# Substitutions in a minibinder against an actinomycete tail terminator

The starting design was an 84-residue minibinder that met its target, a tail terminator from Actinomycetes, through its second helix, two strands and the loop between them.

Target sequence: MNLNSVMDEIGARLDTITGLKVWPYPADSITPPAAIVAYPDTLTFDETYGRGMDRLTLPVVLVVGRQSDRASRDHLAAYANGFGARSIKQTVEAGTYTAMDTVRVMSAEFDVIRISNVDYVAATFDLDITGQGSS

Starting binder sequence: GPDDRPVRITQFPGKDGLPNVQVEEPRSSRQAERLIRRLERAIEEADRRPDTEANRYLKFNLEVKLAKARREARRLRREERRRQ

In silico complex, binder last:
């Protein structure tokens, strides 16, 4: 499973959500709402019963707006819902991919992320991805 | 023991050669709180660098890891209190 290709395909899929900027390639500074395909936390080679299967957990970080902006939570809800035009889960899971066999959005964890001394409302989505193994 | 040692922080050129950060998962609230302080210092150092796309990307990855470390510290403190 090619990690750069996985990250590219997930990023391209997220980029289909209207109004959402996807990093790492903006020409300017981050302007919410923005999604960042972060480097994976784990890569598991040759999952137990399918020695030819790789598995990874890929974090997607969504930053929706300043904490001081009362509308930020409403923006977050649209992306965190399991369905809808802005749903991260629905968009990712409905995609067609060549770099991976399966993808599922397992969870969303909500937090505040400080960027340049400004607090932003954020969520981290953990994607469970499987693909062709390297054994 | 192994839960007392500092966790590893690795900076490397990731996707498209852009700087990225991997952080070993803390196993205790002490490790997590030490990690928080190290990430805060790394962000301060990164803030002093030129304002380039690569440095903005590095700073953002550090902030993401810091937010995660803060969540882990809270979780680990709760677990440790329940065991006492």
């Amino acid at each position: 499973m090619n990690l750069n290709s996985v990250m590219d395909e997930i990023g391209a899929r997220l980029d289909t959500i209207t109004g959402l900027k996807v990093w790492p390639y903006p020409a300017d500074s981050i302007t919410p709402p923005a999604a960042i395909v972060a480097y994976p936390d784990t890569l598991t080679f040759d999952e137990t019963y399918g020695r030819g299967m790789d598995r990874l957990t890929l974090p997607v970080v969504l930053v929706v707006g300043r904490q001081s902006d009362r509308a930020s939570r409403d923006h977050l809800a649209a992306y965190a819902n399991g369905f809808g035009a802005r749903s991260i889960k629905q968009t990712v899971e409905a995609g067609t991919y060549t770099a991976m066999d399966t993808v599922r959005v397992m969870s969303a964890e909500f937090d505040v992320i400080r960027i340049s001394n400004v607090d932003y409302v954020a969520a981290t989505f953990d994607l469970d991805i499987t693909g062709q193994g390297s054994s | 023991g192994p839960d007392d040692r500092p966790v590893r922080i690795t900076q490397f050129p990731g996707k498209d050669g852009l700087p990225n950060v991997q952080v070993e998962e803390p196993r205790s609230s002490r490790q997590a709180e030490r990690l928080i302080r190290r990430l805060e210092r790394a962000i301060e150092e990164a803030d002093r660098r030129p304002d380039t796309e690569a440095n903005r990307y590095l700073k953002f990855n550090l902030e993401v890891k810091l937010a995660k470390a803060r969540r882990e510290a809270r979780r680990l403190r709760r677990e440790e209190r329940r065991r006492q």

Every structure and outcome here was computed, and none has been confirmed by experiment.

The binder's Phe12 and Asn20 rested on target Tyr39, while its loop reached target Met7, Asp8 and Pro24. Along the helix, binder Phe60 and Val64 met hydrophobic side chains, Lys65 and Lys68 paired with target Asp41, and Arg71 paired with target Glu109 and Asp111. Each variant was built on, and compared with, the best design so far, called the current lead.

## Asparagine 20 to glycine and asparagine 61 to aspartate

Binder Asn20 lay against target Tyr39, while binder Asn61 had no consistent partner. Changing them to glycine and aspartate improved predicted binding, and this variant became the current lead.

The binder shifted, with Gly20 only grazing target Tyr39 and Asp61 now resting on it. Binder Lys15 also gained contact with that tyrosine, including a backbone hydrogen bond. Removing a side chain may have made room, though neither substitution was tested alone.

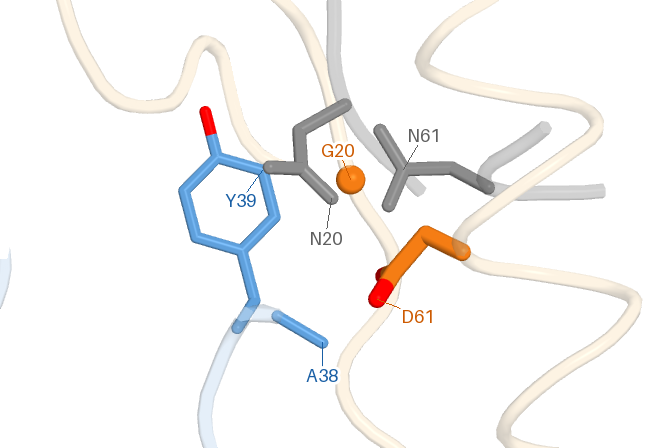
Binder asparagine 20 to glycine and asparagine 61 to aspartate near target Ala38 and Tyr39, with old side chains gray, new ones orange and target residues blue. Here and below, any dashes link polar atoms that lie close in one sampled model; the description keeps to bonds found in a majority of the models.

## Lysine 15 to aspartate and arginine 71 to histidine

Binder Lys15 touched target Asn4, Met7 and Tyr39 and formed a salt bridge with Asp8; binder Arg71 touched target Glu109 and bridged to Asp111. With aspartate and histidine in their places, predicted binding got far worse.

No reliable pose emerged. Both substitutions removed positive charge facing acidic residues, and one added likely repulsion.

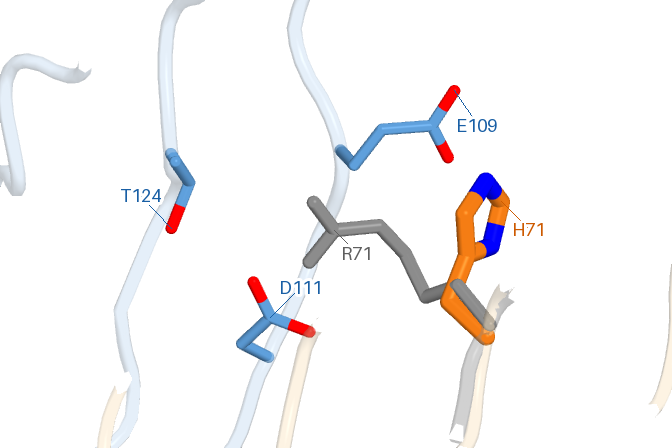
Binder arginine 71 to histidine, overlaid on the earlier pose, near target Glu109, Asp111 and Thr124.

## Proline 19 to isoleucine and glutamate 63 to valine

Binder Pro19 grazed target Tyr39, and binder Glu63 lay against target Arg114. Owing to their replacement by isoleucine and valine, the modelled complex weakened greatly.

Both new residues made only marginal contact, and binder Leu18 lost its backbone hydrogen bond to target Tyr39. Valine may have been too short, or the loop may have needed proline's rigidity.

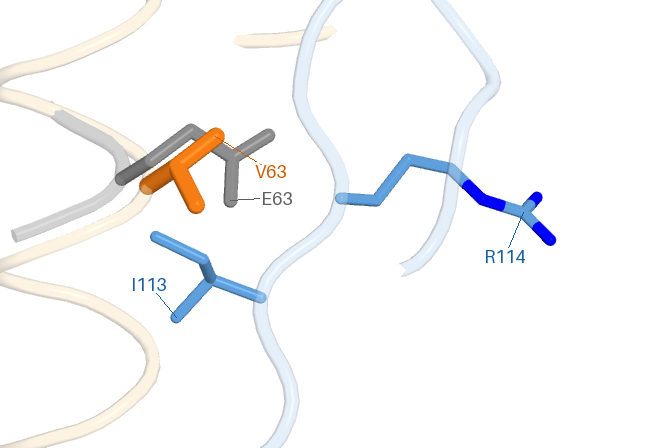
Binder glutamate 63 to valine near target Ile113 and Arg114.

## Glycine 14 to tyrosine

Binder Gly14 hardly reached target Tyr39. Once tyrosine was introduced, the predicted interaction weakened.

The ring touched target Leu3 and Tyr39, but binder Lys68 lost its packing against target Asp41. Added contact did not pay, perhaps because this loop favored glycine's flexible backbone.

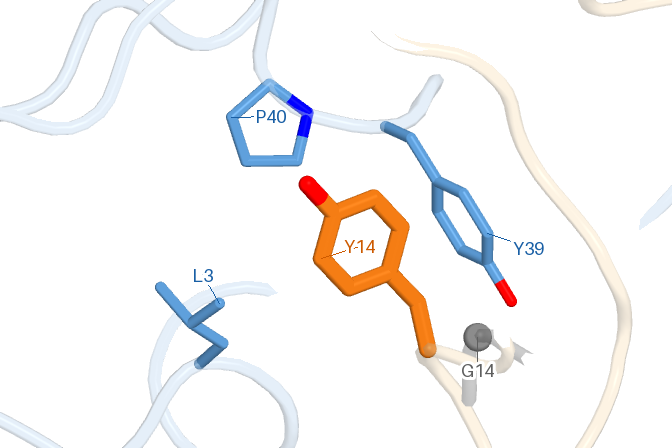
Binder glycine 14 to tyrosine near target Leu3, Tyr39 and Pro40.

## Glutamine 22 to tyrosine and lysine 68 to proline

Binder Gln22 touched target Thr42, and binder Lys68 formed a salt bridge with target Asp41. The computed verdict on substituting tyrosine and proline was unfavorable.

Tyr22 only brushed target Asp41, Pro68 had no lasting contact, and binder Phe60 and Val64 left target Val61. Proline removed a charge and probably distorted the helix, although the tyrosine may share the blame.

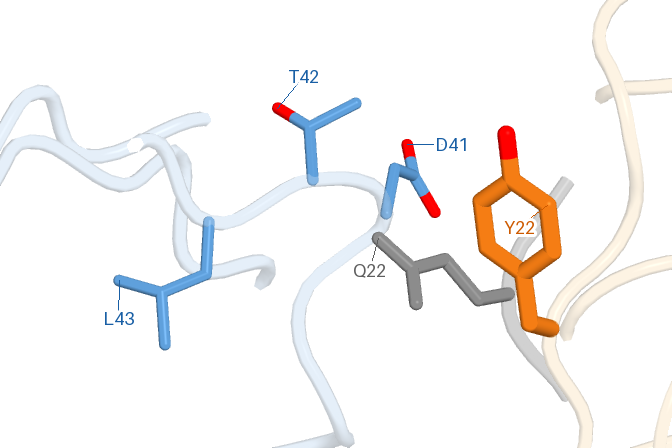
Binder glutamine 22 to tyrosine near target Asp41, Thr42 and Leu43.

## Aspartate 61 to glutamate and alanine 67 to phenylalanine

Binder Asp61 rested on target Tyr39, while binder Ala67 skimmed target Asp111 and Ile113. The effect of glutamate and phenylalanine here was a large drop in predicted binding.

The variant found no dependable placement. Both side chains grew, so crowding is a plausible cause.

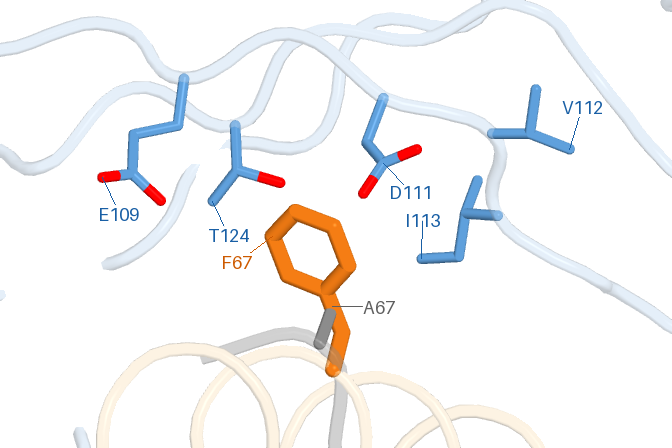
Binder alanine 67 to phenylalanine near target Glu109, Asp111, Val112, Ile113 and Thr124.

## Leucine 18 to phenylalanine and alanine 67 to asparagine

Binder Leu18 made a backbone hydrogen bond to target Tyr39, and Ala67 still barely reached the target. Phenylalanine and asparagine together improved predicted binding, and both were carried forward.

Phe18 kept that bond and leaned on target Tyr25, which also gained a hydrogen bond from binder Asp16. Asn67 touched target Asp111 and hydrogen-bonded to the backbone of Val112. Aromatic packing and a compact polar group could each have helped.

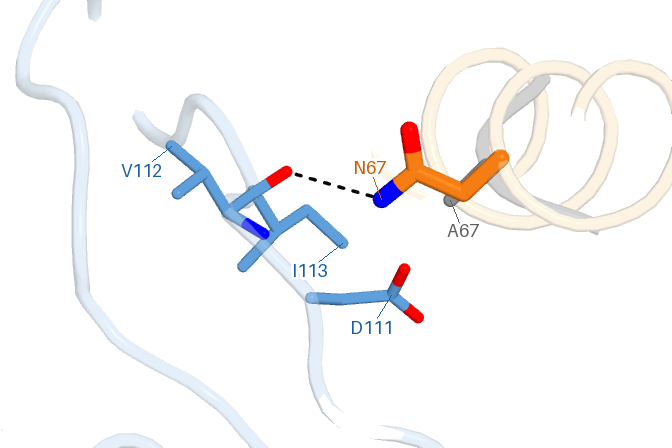
Binder alanine 67 to asparagine near target Asp111, Val112 and Ile113.

## Glutamate 63 to glutamine

Binder Glu63 now lay against target Ile113. With glutamine there, predicted binding got better, making this the current lead.

Gln63 touched target Ile113 and Arg114 and hydrogen-bonded to the latter's backbone. An amide can donate a hydrogen bond where a carboxylate cannot, which probably suited this strand. Elsewhere, binder Arg56 traded a salt bridge with target Asp28 for a hydrogen bond to the Pro26 backbone.

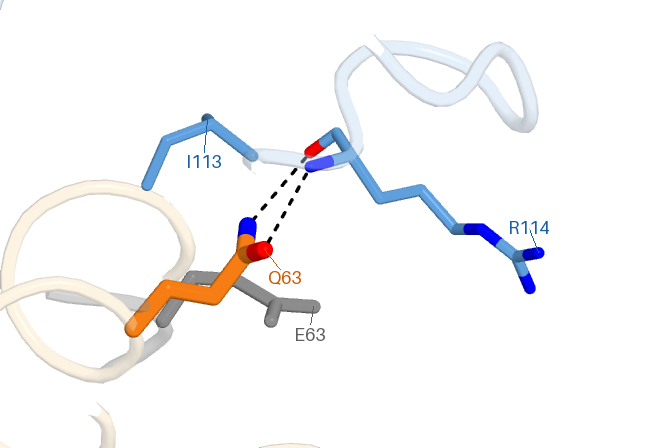
Binder glutamate 63 to glutamine near target Ile113 and Arg114.

## Lysine 65 to tyrosine

Binder Lys65 hydrogen-bonded to the backbone of target Tyr39 and lay against Asp41. The change to tyrosine weakened the modelled complex severely.

No trustworthy pose remained. A rigid, neutral ring presumably could not replace a flexible chain with a charged tip.

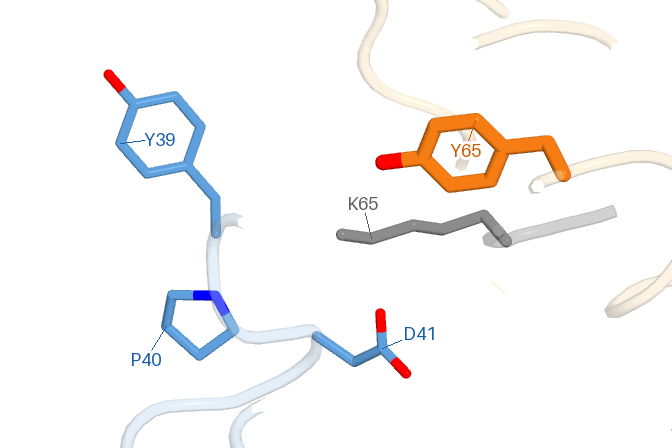
Binder lysine 65 to tyrosine near target Tyr39, Pro40 and Asp41.

## Tyrosine 57 to phenylalanine

Binder Tyr57 nestled against target Tyr25, Pro26 and Tyr39 and hydrogen-bonded to the Val37 backbone. Once phenylalanine was introduced, the predicted interaction stayed about the same, and the current lead kept tyrosine.

The packing survived without the hydrogen bond, suggesting that the hydroxyl contributed little.

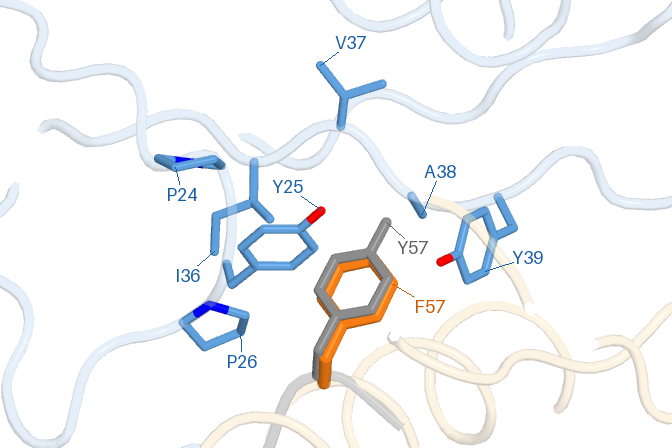
Binder tyrosine 57 to phenylalanine amid target Pro24 to Pro26 and Ile36 to Tyr39.

## Glycine 14 to tyrosine and asparagine 67 to histidine

Binder Gly14 grazed target Tyr39, and binder Asn67 now touched just target Asp111. The computed verdict on tyrosine and histidine together was strongly unfavorable.

Tyr14 reached target Met7, Tyr39 and the Val37 backbone, while His67 kept Asp111 and bonded to the Val112 backbone. However, binder Lys15 and Phe18 lost their backbone hydrogen bonds to target Tyr39, so the loop may have been displaced.

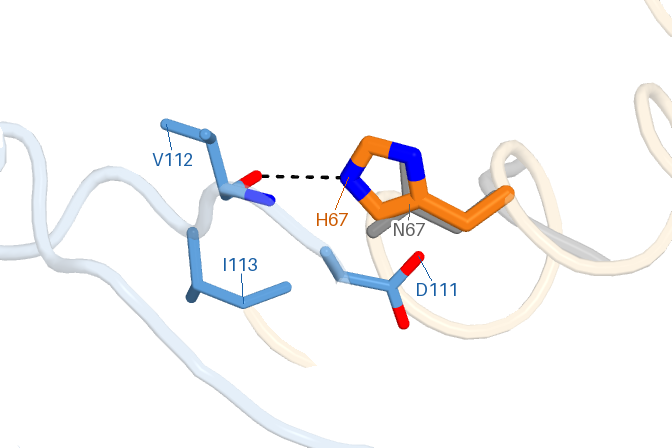
Binder asparagine 67 to histidine near target Asp111, Val112 and Ile113.

## Lysine 65 to valine

Binder Lys65 engaged target Asp41 and the Tyr39 backbone. The effect of valine was to reduce predicted binding.

Val65 made no regular contact, and binder Asp61 lost its own hydrogen bond to the target's Tyr39 backbone. Valine apparently lacked both the reach and the polar tip.

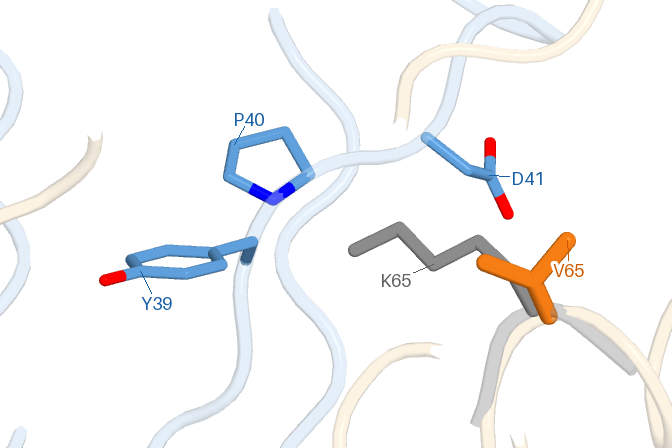
Binder lysine 65 to valine near target Tyr39, Pro40 and Asp41.

## Glutamine 22 to arginine

Binder Gln22 now rested on target Leu43. Arginine left predicted binding essentially unchanged and was not kept.

Arg22 merely brushed target Asp41. A nearby opposite charge did not guarantee a salt bridge, and the leucine contact seemed dispensable.

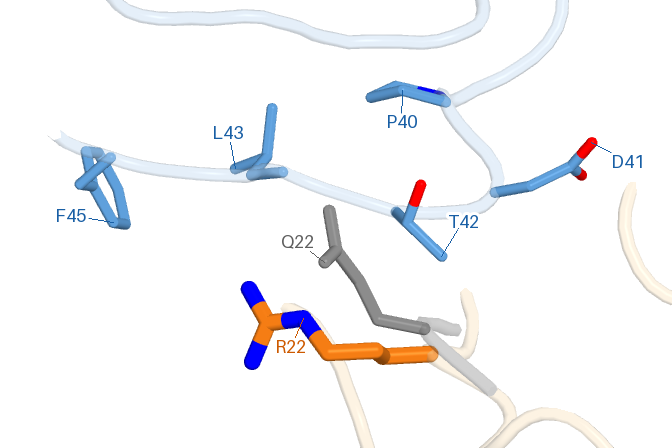
Binder glutamine 22 to arginine near target Pro40 to Leu43 and Phe45.

## Glutamate 25 to proline and asparagine 67 to histidine

Binder Glu25 had no consistent partner, while binder Asn67 touched target Asp111. With proline and histidine substituted, predicted binding got much worse.

Pro25 stayed out of contact, and His67 hydrogen-bonded to target Asp111 and the Val112 backbone. These contacts do not explain the decline. Both histidine variants fared poorly, but each carried a second substitution.

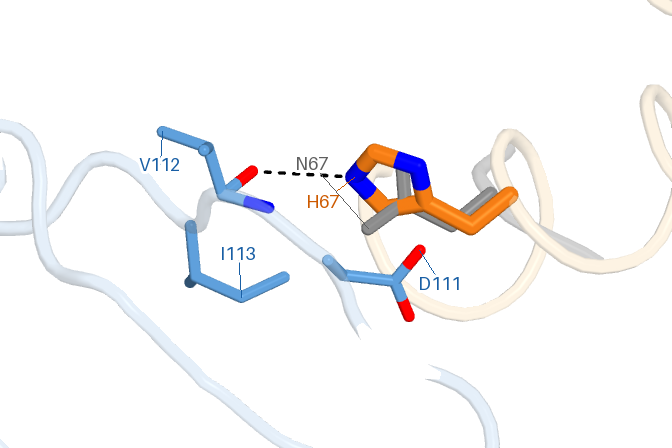
Binder asparagine 67 to histidine beside target Asp111, Val112 and Ile113.

## Lysine 65 to glutamate

Binder Lys65 lay beside target Asp41 while bonding to the Tyr39 backbone. Owing to the switch to glutamate, the modelled complex weakened sharply.

It had no credible pose. Like tyrosine and valine, glutamate removed the amino group, and it probably repelled target Asp41 too.

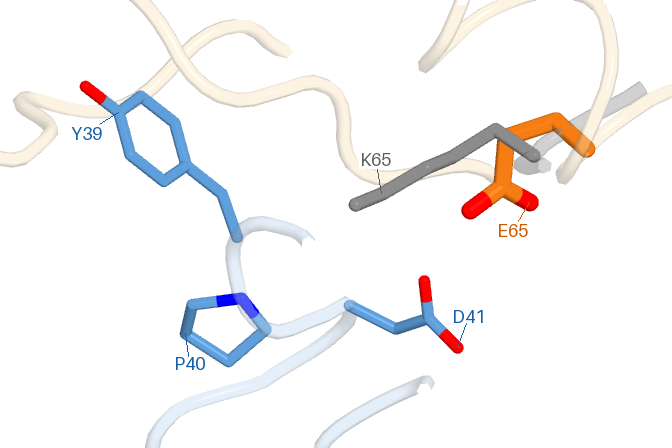
Binder lysine 65 to glutamate near target Tyr39, Pro40 and Asp41.

## Phenylalanine 18 to leucine and aspartate 61 to asparagine

Binder Phe18 touched target Tyr25, and both it and binder Asp61 hydrogen-bonded to target Tyr39. Once the original leucine and asparagine were restored, the predicted interaction weakened.

Asn61 kept the aspartate's contacts and Leu18 still touched target Tyr25, but binder Leu18 and Lys15 lacked backbone bonds to target Tyr39. The loop may have been less securely seated, through either substitution.

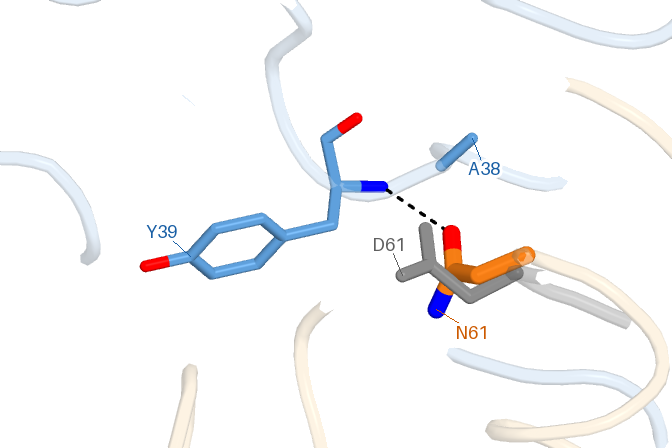
Binder aspartate 61 to asparagine near target Ala38 and Tyr39.

## Glutamine 22 to aspartate and aspartate 61 to glutamate

Binder Gln22 touched target Leu43, and binder Asp61 held target Tyr39. The computed verdict on aspartate and glutamate, respectively, was unfavorable.

Glu61 preserved the tyrosine contacts, Asp22 grazed target Asp41, and binder Asp16 lost its bond to target Tyr25. Repulsion at position 22 or extra length at 61 could have been responsible.

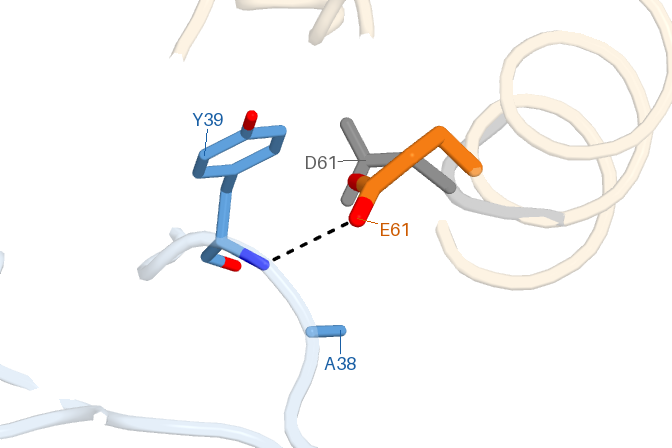
Binder aspartate 61 to glutamate near target Ala38 and Tyr39.

## Phenylalanine 18 to asparagine and lysine 65 to methionine

Binder Phe18 leaned on target Tyr25, binder Lys65 touched target Asp41, and both bonded to target Tyr39. The effect of asparagine and methionine was a steep fall in predicted binding.

Asn18 kept the backbone bond but left target Tyr25, and Met65 found no steady partner. Binder Asp16, Arg56 and Asp61 lost hydrogen bonds too. Losing both the ring and the amino group probably loosened the surrounding network.

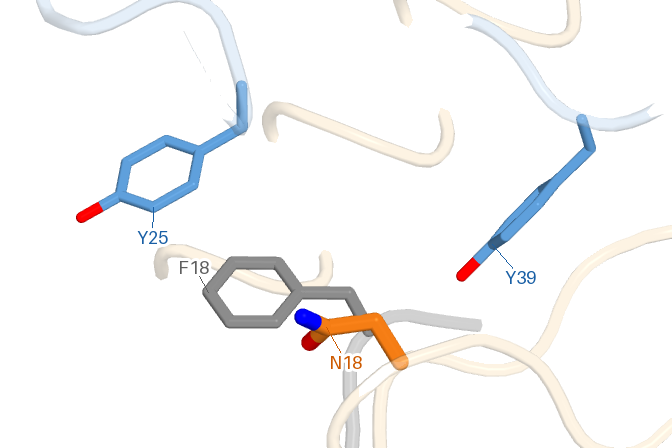
Binder phenylalanine 18 to asparagine near target Tyr25 and Tyr39.

## The final design

The best design was the glutamine 63 variant, carrying Phe18, Gly20, Asp61, Gln63 and Asn67. Its interface was confidently modelled, and its predicted binding was far better than the starting design's.

Final binder sequence: GPDDRPVRITQFPGKDGFPGVQVEEPRSSRQAERLIRRLERAIEEADRRPDTEANRYLKFDLQVKLNKARREARRLRREERRRQ

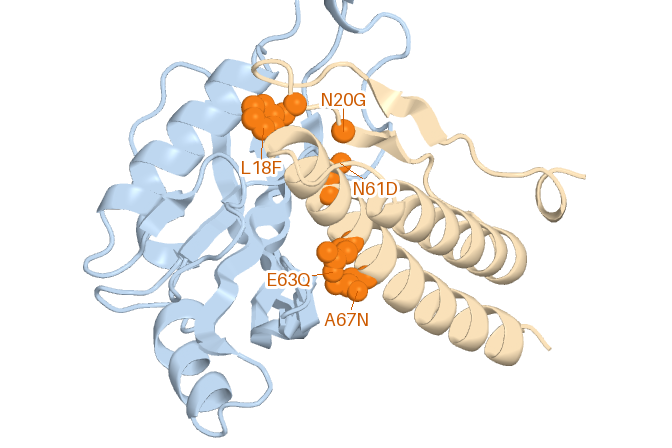
The whole final complex, with the target pale blue, the binder pale orange and side chains that differ from the start as orange spheres.

## What this target wants from a binder

The predictions favored a binder wrapped around target Tyr39, with hydrogen bonds from the backbones of binder Lys15 and Phe18 and from Asp61 and Lys65. Lysine 65 was the clearest requirement, since every replacement fared worse. They also favored neutral glutamine at binder position 63, bonding to the target's Arg114 backbone.

Aromatic rings at binder positions 18 and 57 suited the patch around target Tyr25. Binder Phe60 covered the hydrophobic surface around target Ile36, Val61 and Ile113, with Val64 packing nearby, though neither was varied. Positive binder residues 15, 68 and 71 faced target Asp8, Asp41 and Asp111. Support for these charges, and for binder Phe18, Gly20, Asp61 and Asn67, came only from paired substitutions.

The predictions argued against tyrosine at binder position 14 and against disturbing the loop's backbone bonds. More tentatively, they disfavored large rings at 67, proline in the contacting helix, and acidic side chains facing the target's aspartates.